Fitting a Helical Minibinder to Monooxygenase YdhR

The site on the bacterial monooxygenase YdhR posed a problem of mixed chemistry. A binder had to cover proline, alanine and phenylalanine surfaces while leaving the neighboring carboxylates either solvated or paired with polar partners.

Target sequence: MKQLLVFEFPSTGPFGPEAEAAYADLADDIAGQEGLVWKVWTEDPQREVAGGVYLFADEASARAYVEKHTARLAGFGITDITATAYEVNEGLSRVDHALLER

Starting binder: SINLPPAENKELIRMLRELKEKLAEYIAYLNKELGKSGGAEAEKIIRMMAEAFQAYKILYRMLKEAEAQQ

The two are predicted to dock like this:
């Protein structure tokens, strides 16, 4: 069962182009994550939050990533992390043009 | 809160933006070095990154405050 994972955590930046530069290597690392179909990087400078929306091929790969990424963020001093996983309604999502495979 | 004359406040904003850019470049460098490292060296780099994020937070706060004065 595909899993949609939503991460959000406090952040005062970098955002935008500075984030693109600062996190290029992290983005490459995440792109190689087992079971990852795609990620959308999210940020809201006004609310001072950052995060991501991920599609994983299965529950086990999503769960493994939650453990890995939460530990990584904690290493950087980030402690108020929200990570929520959802099952995907594939039929409805495809009607709305969702890309559910690589 | 800092209230500076307009010309001095514009100079502060310029300096803070430059420092923020340099710190983001430093974070990029640390991420690259972290990818090459393991063990004790990786742990050291992670601590340096935590410190860099704290410094970035301070600069971000100061910049927002200075910009709000304009």
């Amino acid at each position: 069962m595909k899993q949609l994972l939503v991460f959000e955590f406090p952040s005062t930046g970098p955002f935008g182009p500075e984030a693109e530069a600062a996190y290029a290597d992290l983005a490459d690392d995440i792109a190689g994550q087992e079971g990852l179909v795609w990620k959308v990087w999210t940020e809201d400078p006004q609310r001072e939050v950052a995060g991501g929306v991920y599609l994983f091929a299965d529950e086990a790969s999503a769960r493994a990533y939650v453990e890995k990424h939460t530990a990584r963020l904690a290493g950087f001093g980030i402690t108020d992390i929200t990570a929520t996983a959802y099952e995907v309604n594939e039929g409805l999502s495809r009607v709305d043009h969702a890309l559910l495979e690589r | 809160s800092i209230n500076l004359p307009p010309a001095e406040n514009k100079e502060l904003i310029r300096m803070l933006r430059e420092l923020k850019e340099k710190l983001a470049e430093y974070i990029a460098y640390l991420n690259k070095e972290l990818g090459k490292s393991g063990g004790a060296e990786a742990e050291k780099i992670i601590r340096m990154m935590a410190e860099a994020f704290q410094a970035y937070k301070i600069l971000y706060r100061m910049l927002k405050e200075a910009e709000a004065q304009q």

All structures and binding outcomes were computed rather than measured. The binder faced the site with two helices, and residues below belong to it unless assigned to the target. Each trial modified the best design so far, initially the starting binder.

Trial 1. A24Y replaced a helix 1 alanine that rested against target E18. Predicted binding trailed far behind that of the starting binder. The variant could not be placed reliably, suggesting that a tyrosine ring was too bulky for this close approach.

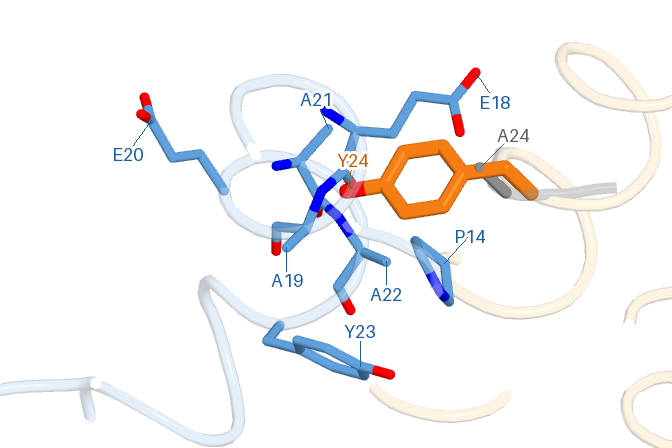
A24Y laid onto the earlier pose near target P14, E18 and A22, with the old side chain gray, the new one orange and target residues blue. Here and below, any dashes link polar atoms that lie close in one sampled model; the discussion ignores those that don't recur across predictions.

Trial 2. K20M replaced a helix 1 lysine that formed a salt bridge with target E18. The computed result was a large loss for binding. No dependable pose emerged, so the charge pair may have mattered to the starting interface.

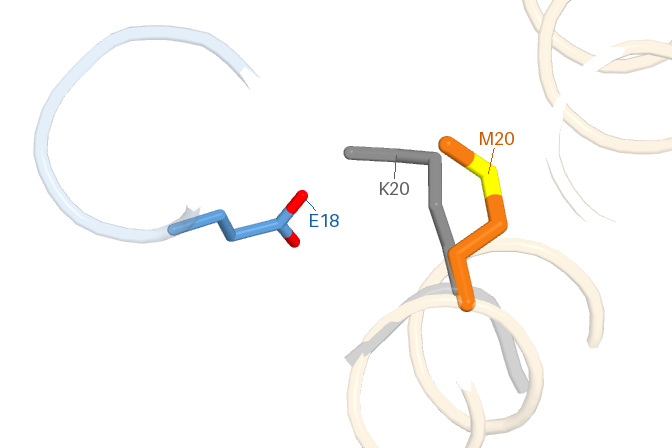
K20M laid onto the earlier pose beside target E18.

Trial 3. I27Q put an amide where a helix 1 isoleucine touched target P14 and A22. The prediction was a steep regression from the starting binder. The binding geometry became uncertain, probably because glutamine suited these nonpolar neighbors poorly.

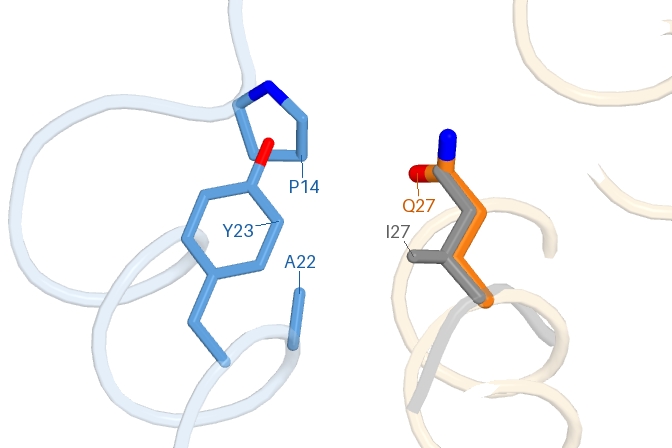
I27Q laid onto the earlier pose near target P14, A22 and Y23.

Trial 4. Y60T shortened a helix 2 residue that contacted target T12, F15 and E48 and hydrogen-bonded to the backbone of target P45. Taken on its own, it was predicted to disfavor binding. No convincing pose was found, and threonine presumably lacked the reach for those contacts.

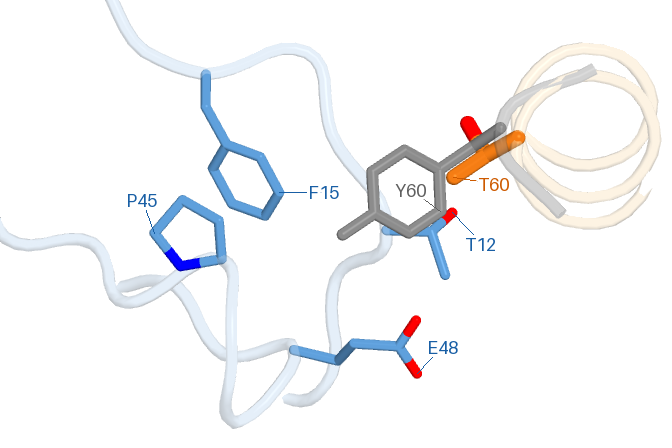
Y60T with target T12, F15, P45 and E48.

Trial 5. E21L+I27L changed a glutamate near the like-charged target E18 and the isoleucine against target P14 and A22. The pair was modelled as neutral for binding and was not kept. L21 lay against target E18, while L27 retained only target P14. Relief of repulsion may have offset the lost contact, though the effects were not separated.

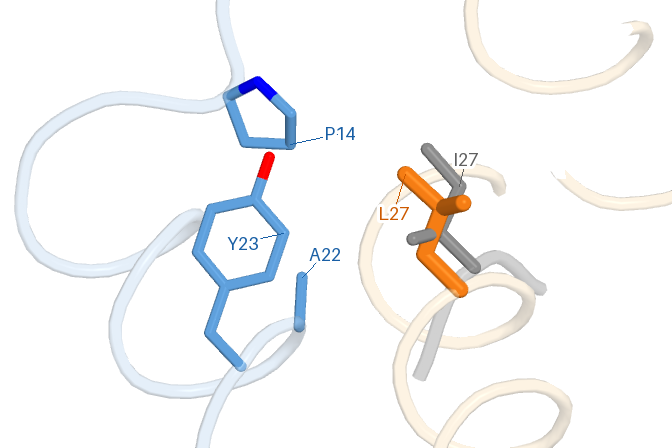
I27L with target P14, A22 and Y23.

Trial 6. M49L altered a helix 2 methionine that leaned on target F76. Predicted binding resembled that of the starting binder, which remained the best design so far. Leucine met the same ring, apparently providing equivalent nonpolar cover.

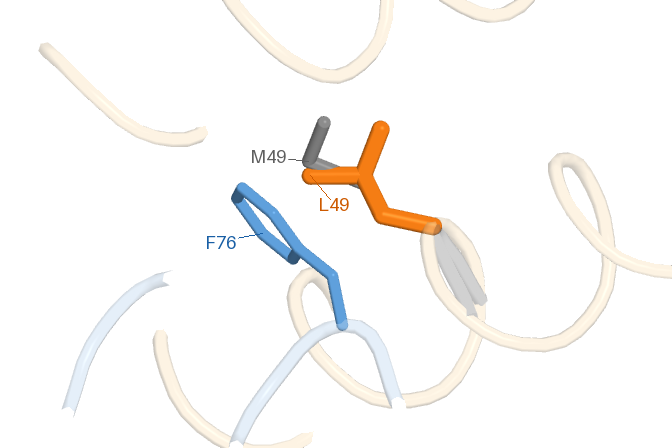
M49L beside target F76.

Trial 7. A28G removed a helix 1 methyl group that touched target A22. This was a large predicted gain for binding, and it was carried forward. G28 only grazed target A21, A22 and D25. Y60 traded its hydrogen bond to target P45 for one to target E48, while I27 lost target P14 and Y56 lost target T12. Removing the methyl may have let the helices settle differently, although the contacts alone did not explain so large a gain.

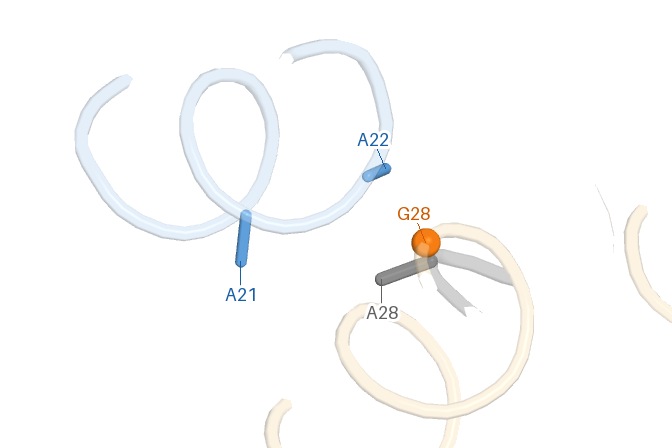
A28G with target A21 and A22.

Trial 8. K20G+Y60R changed the lysine paired with target E18 and the tyrosine contacting target T12 and E48. Modelled binding regressed from the best design so far. G20 scarcely reached target E18, whereas R60 touched target T12 and F15, hydrogen-bonded to the target P45 backbone and formed a salt bridge with target E48. Contacts also appeared elsewhere. The lost lysine, glycine's flexibility or the lost ring could have outweighed these additions.

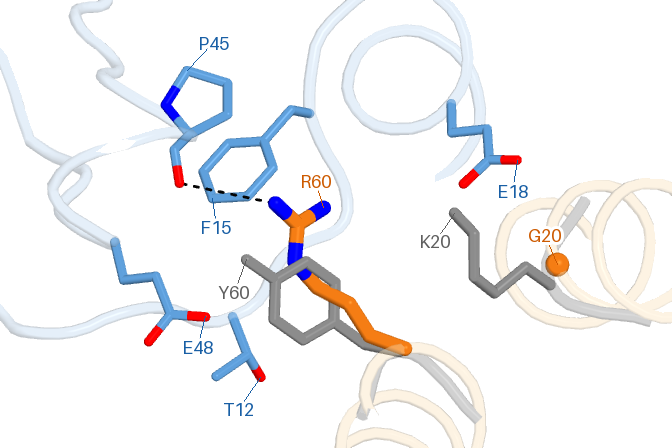
K20G+Y60R with target T12, F15, E18, P45 and E48.

Trial 9. M49I placed a β-branched side chain where methionine met target F76. By itself, it appeared to favor binding in the prediction, and it was retained. I49 touched the same partner, so the benefit perhaps came from a better-fitting, less flexible shape.

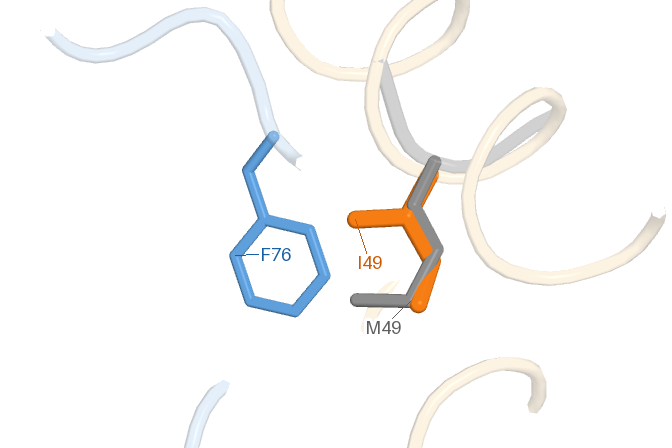
M49I beside target F76.

Trial 10. I46T+F53L changed two helix 2 residues, the first against target G75 and F76 and the second against target P14, Y23 and F76. The pair was a predicted winner for binding and was carried forward. T46 kept both partners, while L53 kept only target F76. Less bulk may have eased the fit around that ring, but neither substitution could be credited alone.

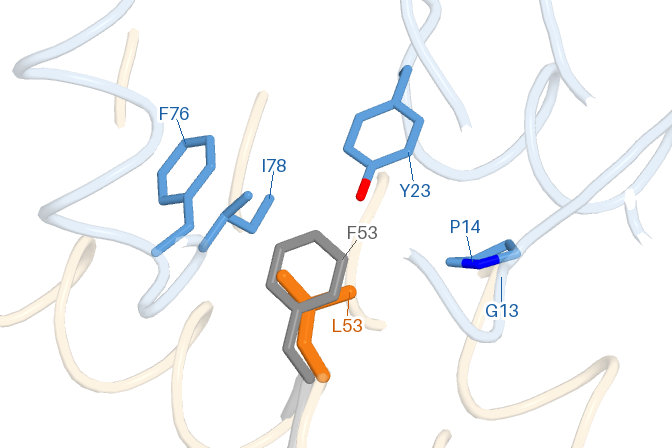
F53L with target P14, Y23 and F76.

Trial 11. Y56Q replaced a helix 2 tyrosine that lay across target G13, P14 and E18 and hydrogen-bonded to the last. Predicted binding fell far short of that of the best design so far. The binder shifted, leaving Q56 brushing target A74, and contacts from A24, K32 and K57 to target P14, D25 and T12, respectively, disappeared. The tyrosine had probably helped fix the binder's orientation.

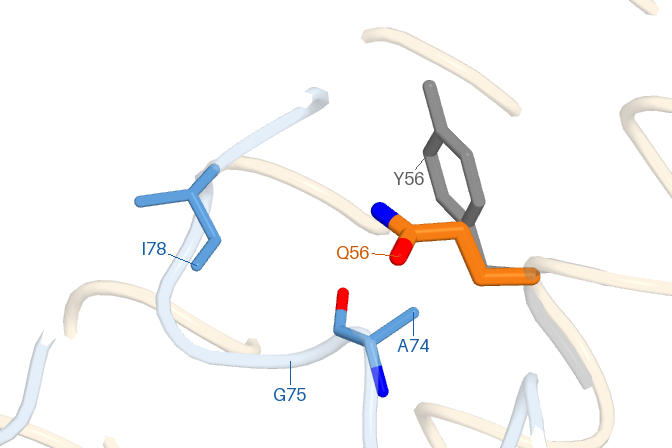
Y56Q near target A74, G75 and I78, with the old binder laid onto the new pose.

Trial 12. K20M again replaced the lysine paired with target E18, now in a binder carrying four substitutions. It was a non-event for computed binding and was not adopted. M20 made only glancing contact with target E18. Compared with trial 2, this suggested that the revised interface depended less on the salt bridge.

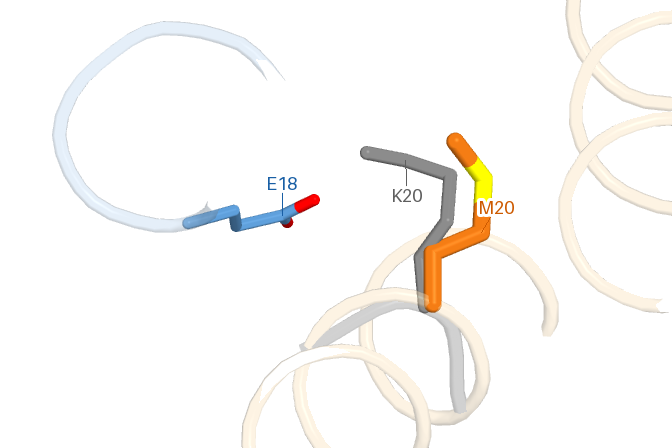
K20M beside target E18.

Trial 13. I49L moved the branch point of a side chain resting on target F76. The prediction was a regression from the best design so far. Leucine still contacted the ring, so shape was the likely difference, consistent with leucine matching methionine and isoleucine surpassing it earlier.

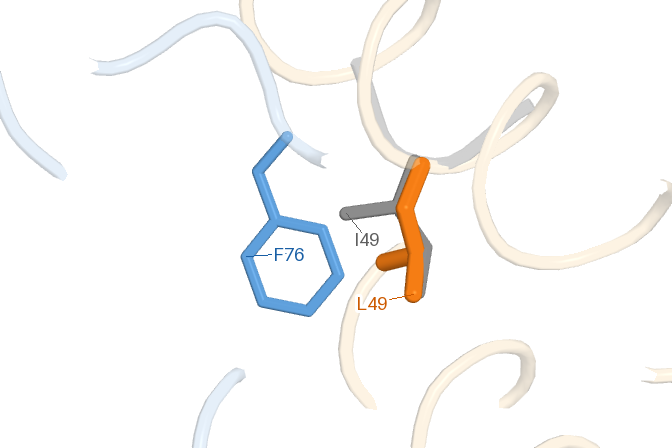
I49L beside target F76.

Trial 14. I27S put a small hydroxyl-bearing side chain where isoleucine touched target A22. On its own, it was computed to disfavor binding strongly. The variant had no well-defined pose. As with glutamine, the likely cause was loss of the hydrophobic surface that isoleucine or leucine supplied.

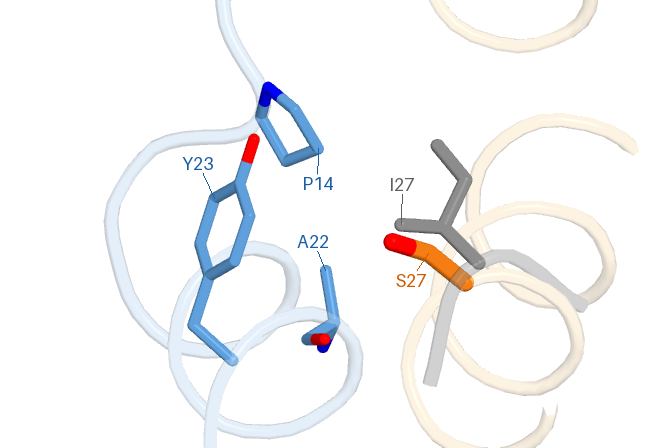
I27S laid onto the earlier pose near target P14, A22 and Y23.

Trial 15. G28S+Y56R changed the glycine skimming target A21, A22 and D25 and the tyrosine over target G13, P14 and E18. The pair was a heavy loser for predicted binding. No trustworthy arrangement was obtained. Crowding at position 28, loss of the ring at 56, or both could have been responsible.

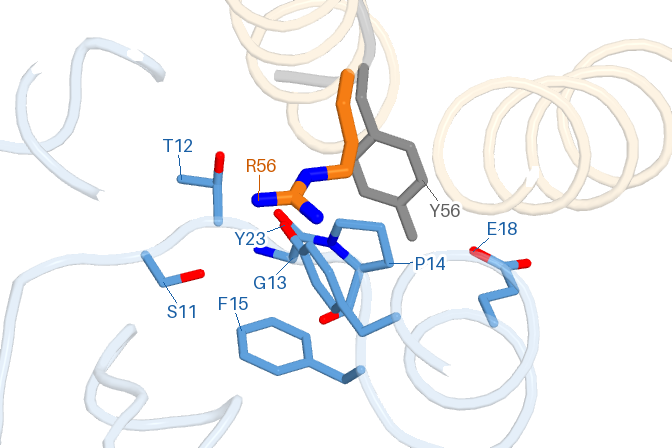
Y56R laid onto the earlier pose near target G13, P14 and E18.

Trial 16. K20M+A24L replaced the lysine paired with target E18 and the alanine against target P14 and E18. Modelled binding trailed far behind that of the best design so far. M20 made no consistent contact. L24 kept alanine's partners, but I27 lost target A22 and Y56 lost its packing against target E18. Since K20M alone was neutral in this background, leucine probably wedged the surfaces apart, echoing the bulk problem of trial 1.

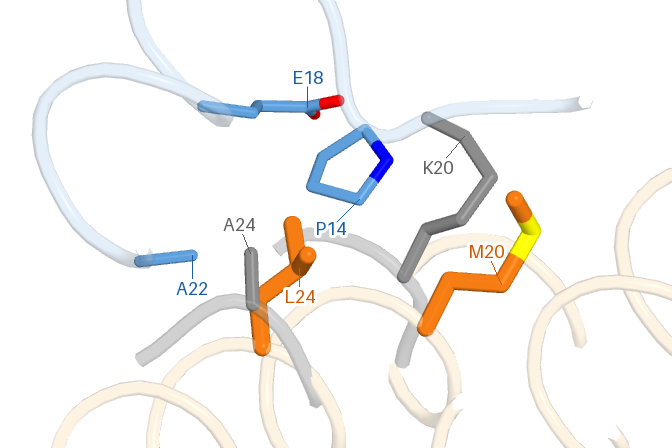
K20M+A24L with target P14, E18 and A22.

Trial 17. K32Y replaced a helix 1 lysine that lay against target D25 and formed a salt bridge with it. It made no appreciable difference to predicted binding, and lysine stayed. Y32 still touched target D25, suggesting that the charge pair was dispensable or that the ring compensated for it.

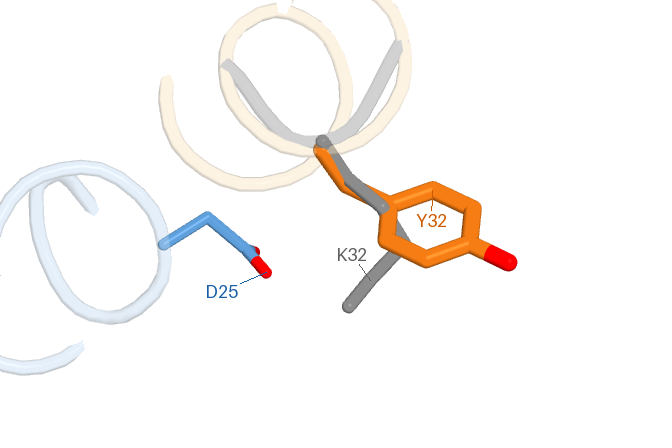
K32Y beside target D25.

Trial 18. Y56E introduced a carboxylate where tyrosine covered target G13 and P14 and hydrogen-bonded to target E18. Computed binding regressed sharply from the best design so far. The binder found no reliable placement. Loss of the ring, possibly compounded by repulsion from target E18, was the likely cause.

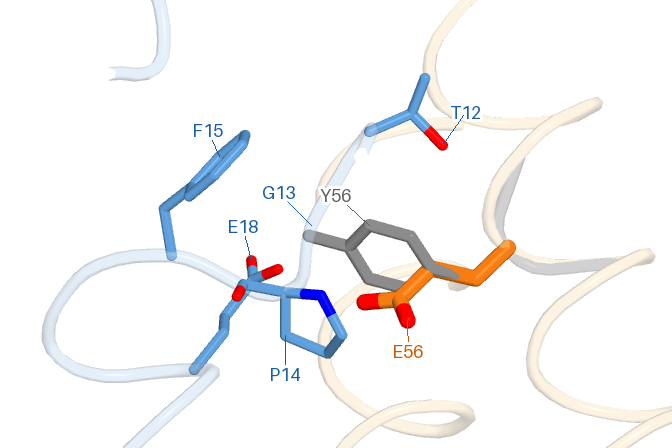
Y56E laid onto the earlier pose near target G13, P14 and E18.

Trial 19. L53M+Y56S changed the leucine on target F76 and the tyrosine on target G13, P14 and E18. Taken together, they were predicted to disfavor binding strongly. M53 met target I78, S56 hardly reached target P14, and A24 and K57 lost target P14 and T12, respectively. The other position 56 variants pointed to the missing tyrosine, although L53M may have contributed.

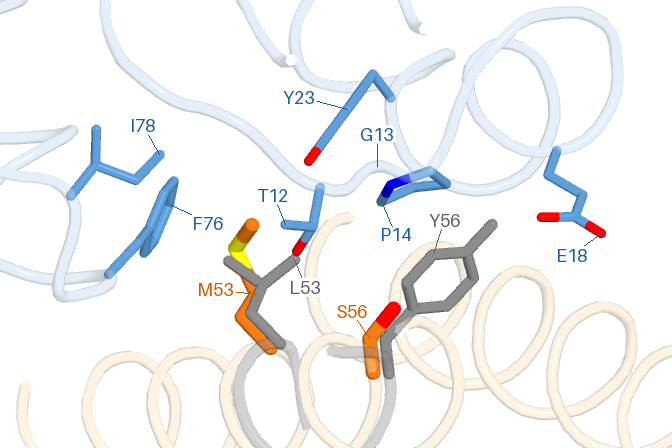
L53M+Y56S with target G13, P14, E18, F76 and I78.

The best design overall came from trial 10 and carried A28G+I46T+M49I+F53L. Its interface was modelled with confidence, and its predicted binding far surpassed that of the starting binder.

Final binder: SINLPPAENKELIRMLRELKEKLAEYIGYLNKELGKSGGAEAEKITRMIAEALQAYKILYRMLKEAEAQQ

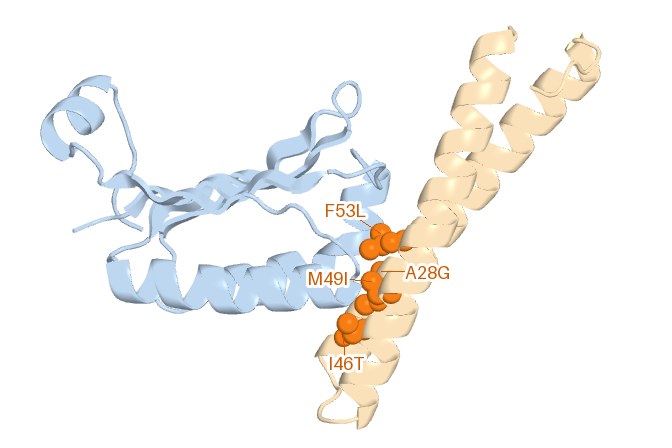
The final complex, with the target pale blue, the binder pale orange and the side chains that differ from the start as orange spheres.

On helix 1, the predictions favored small residues facing target E18 and A22, namely alanine at 24 and glycine at 28, beside a hydrophobic side chain at 27. N31 hydrogen-bonded to the target A22 backbone but was never varied. The salt bridges from K20 and K32 were individually replaceable in the final design.

On helix 2, they favored tyrosine at 56, spanning target G13, P14 and E18, and tyrosine at 60, near target T12 and E48. Target F76 was best served by isoleucine at 49, with threonine at 46 and leucine at 53 as a pair. The predictions argued against bulk at 24, polar side chains at 27, a short residue at 60 and every tested replacement of Y56. Overall, they favored a good fit over a greater number of contacts.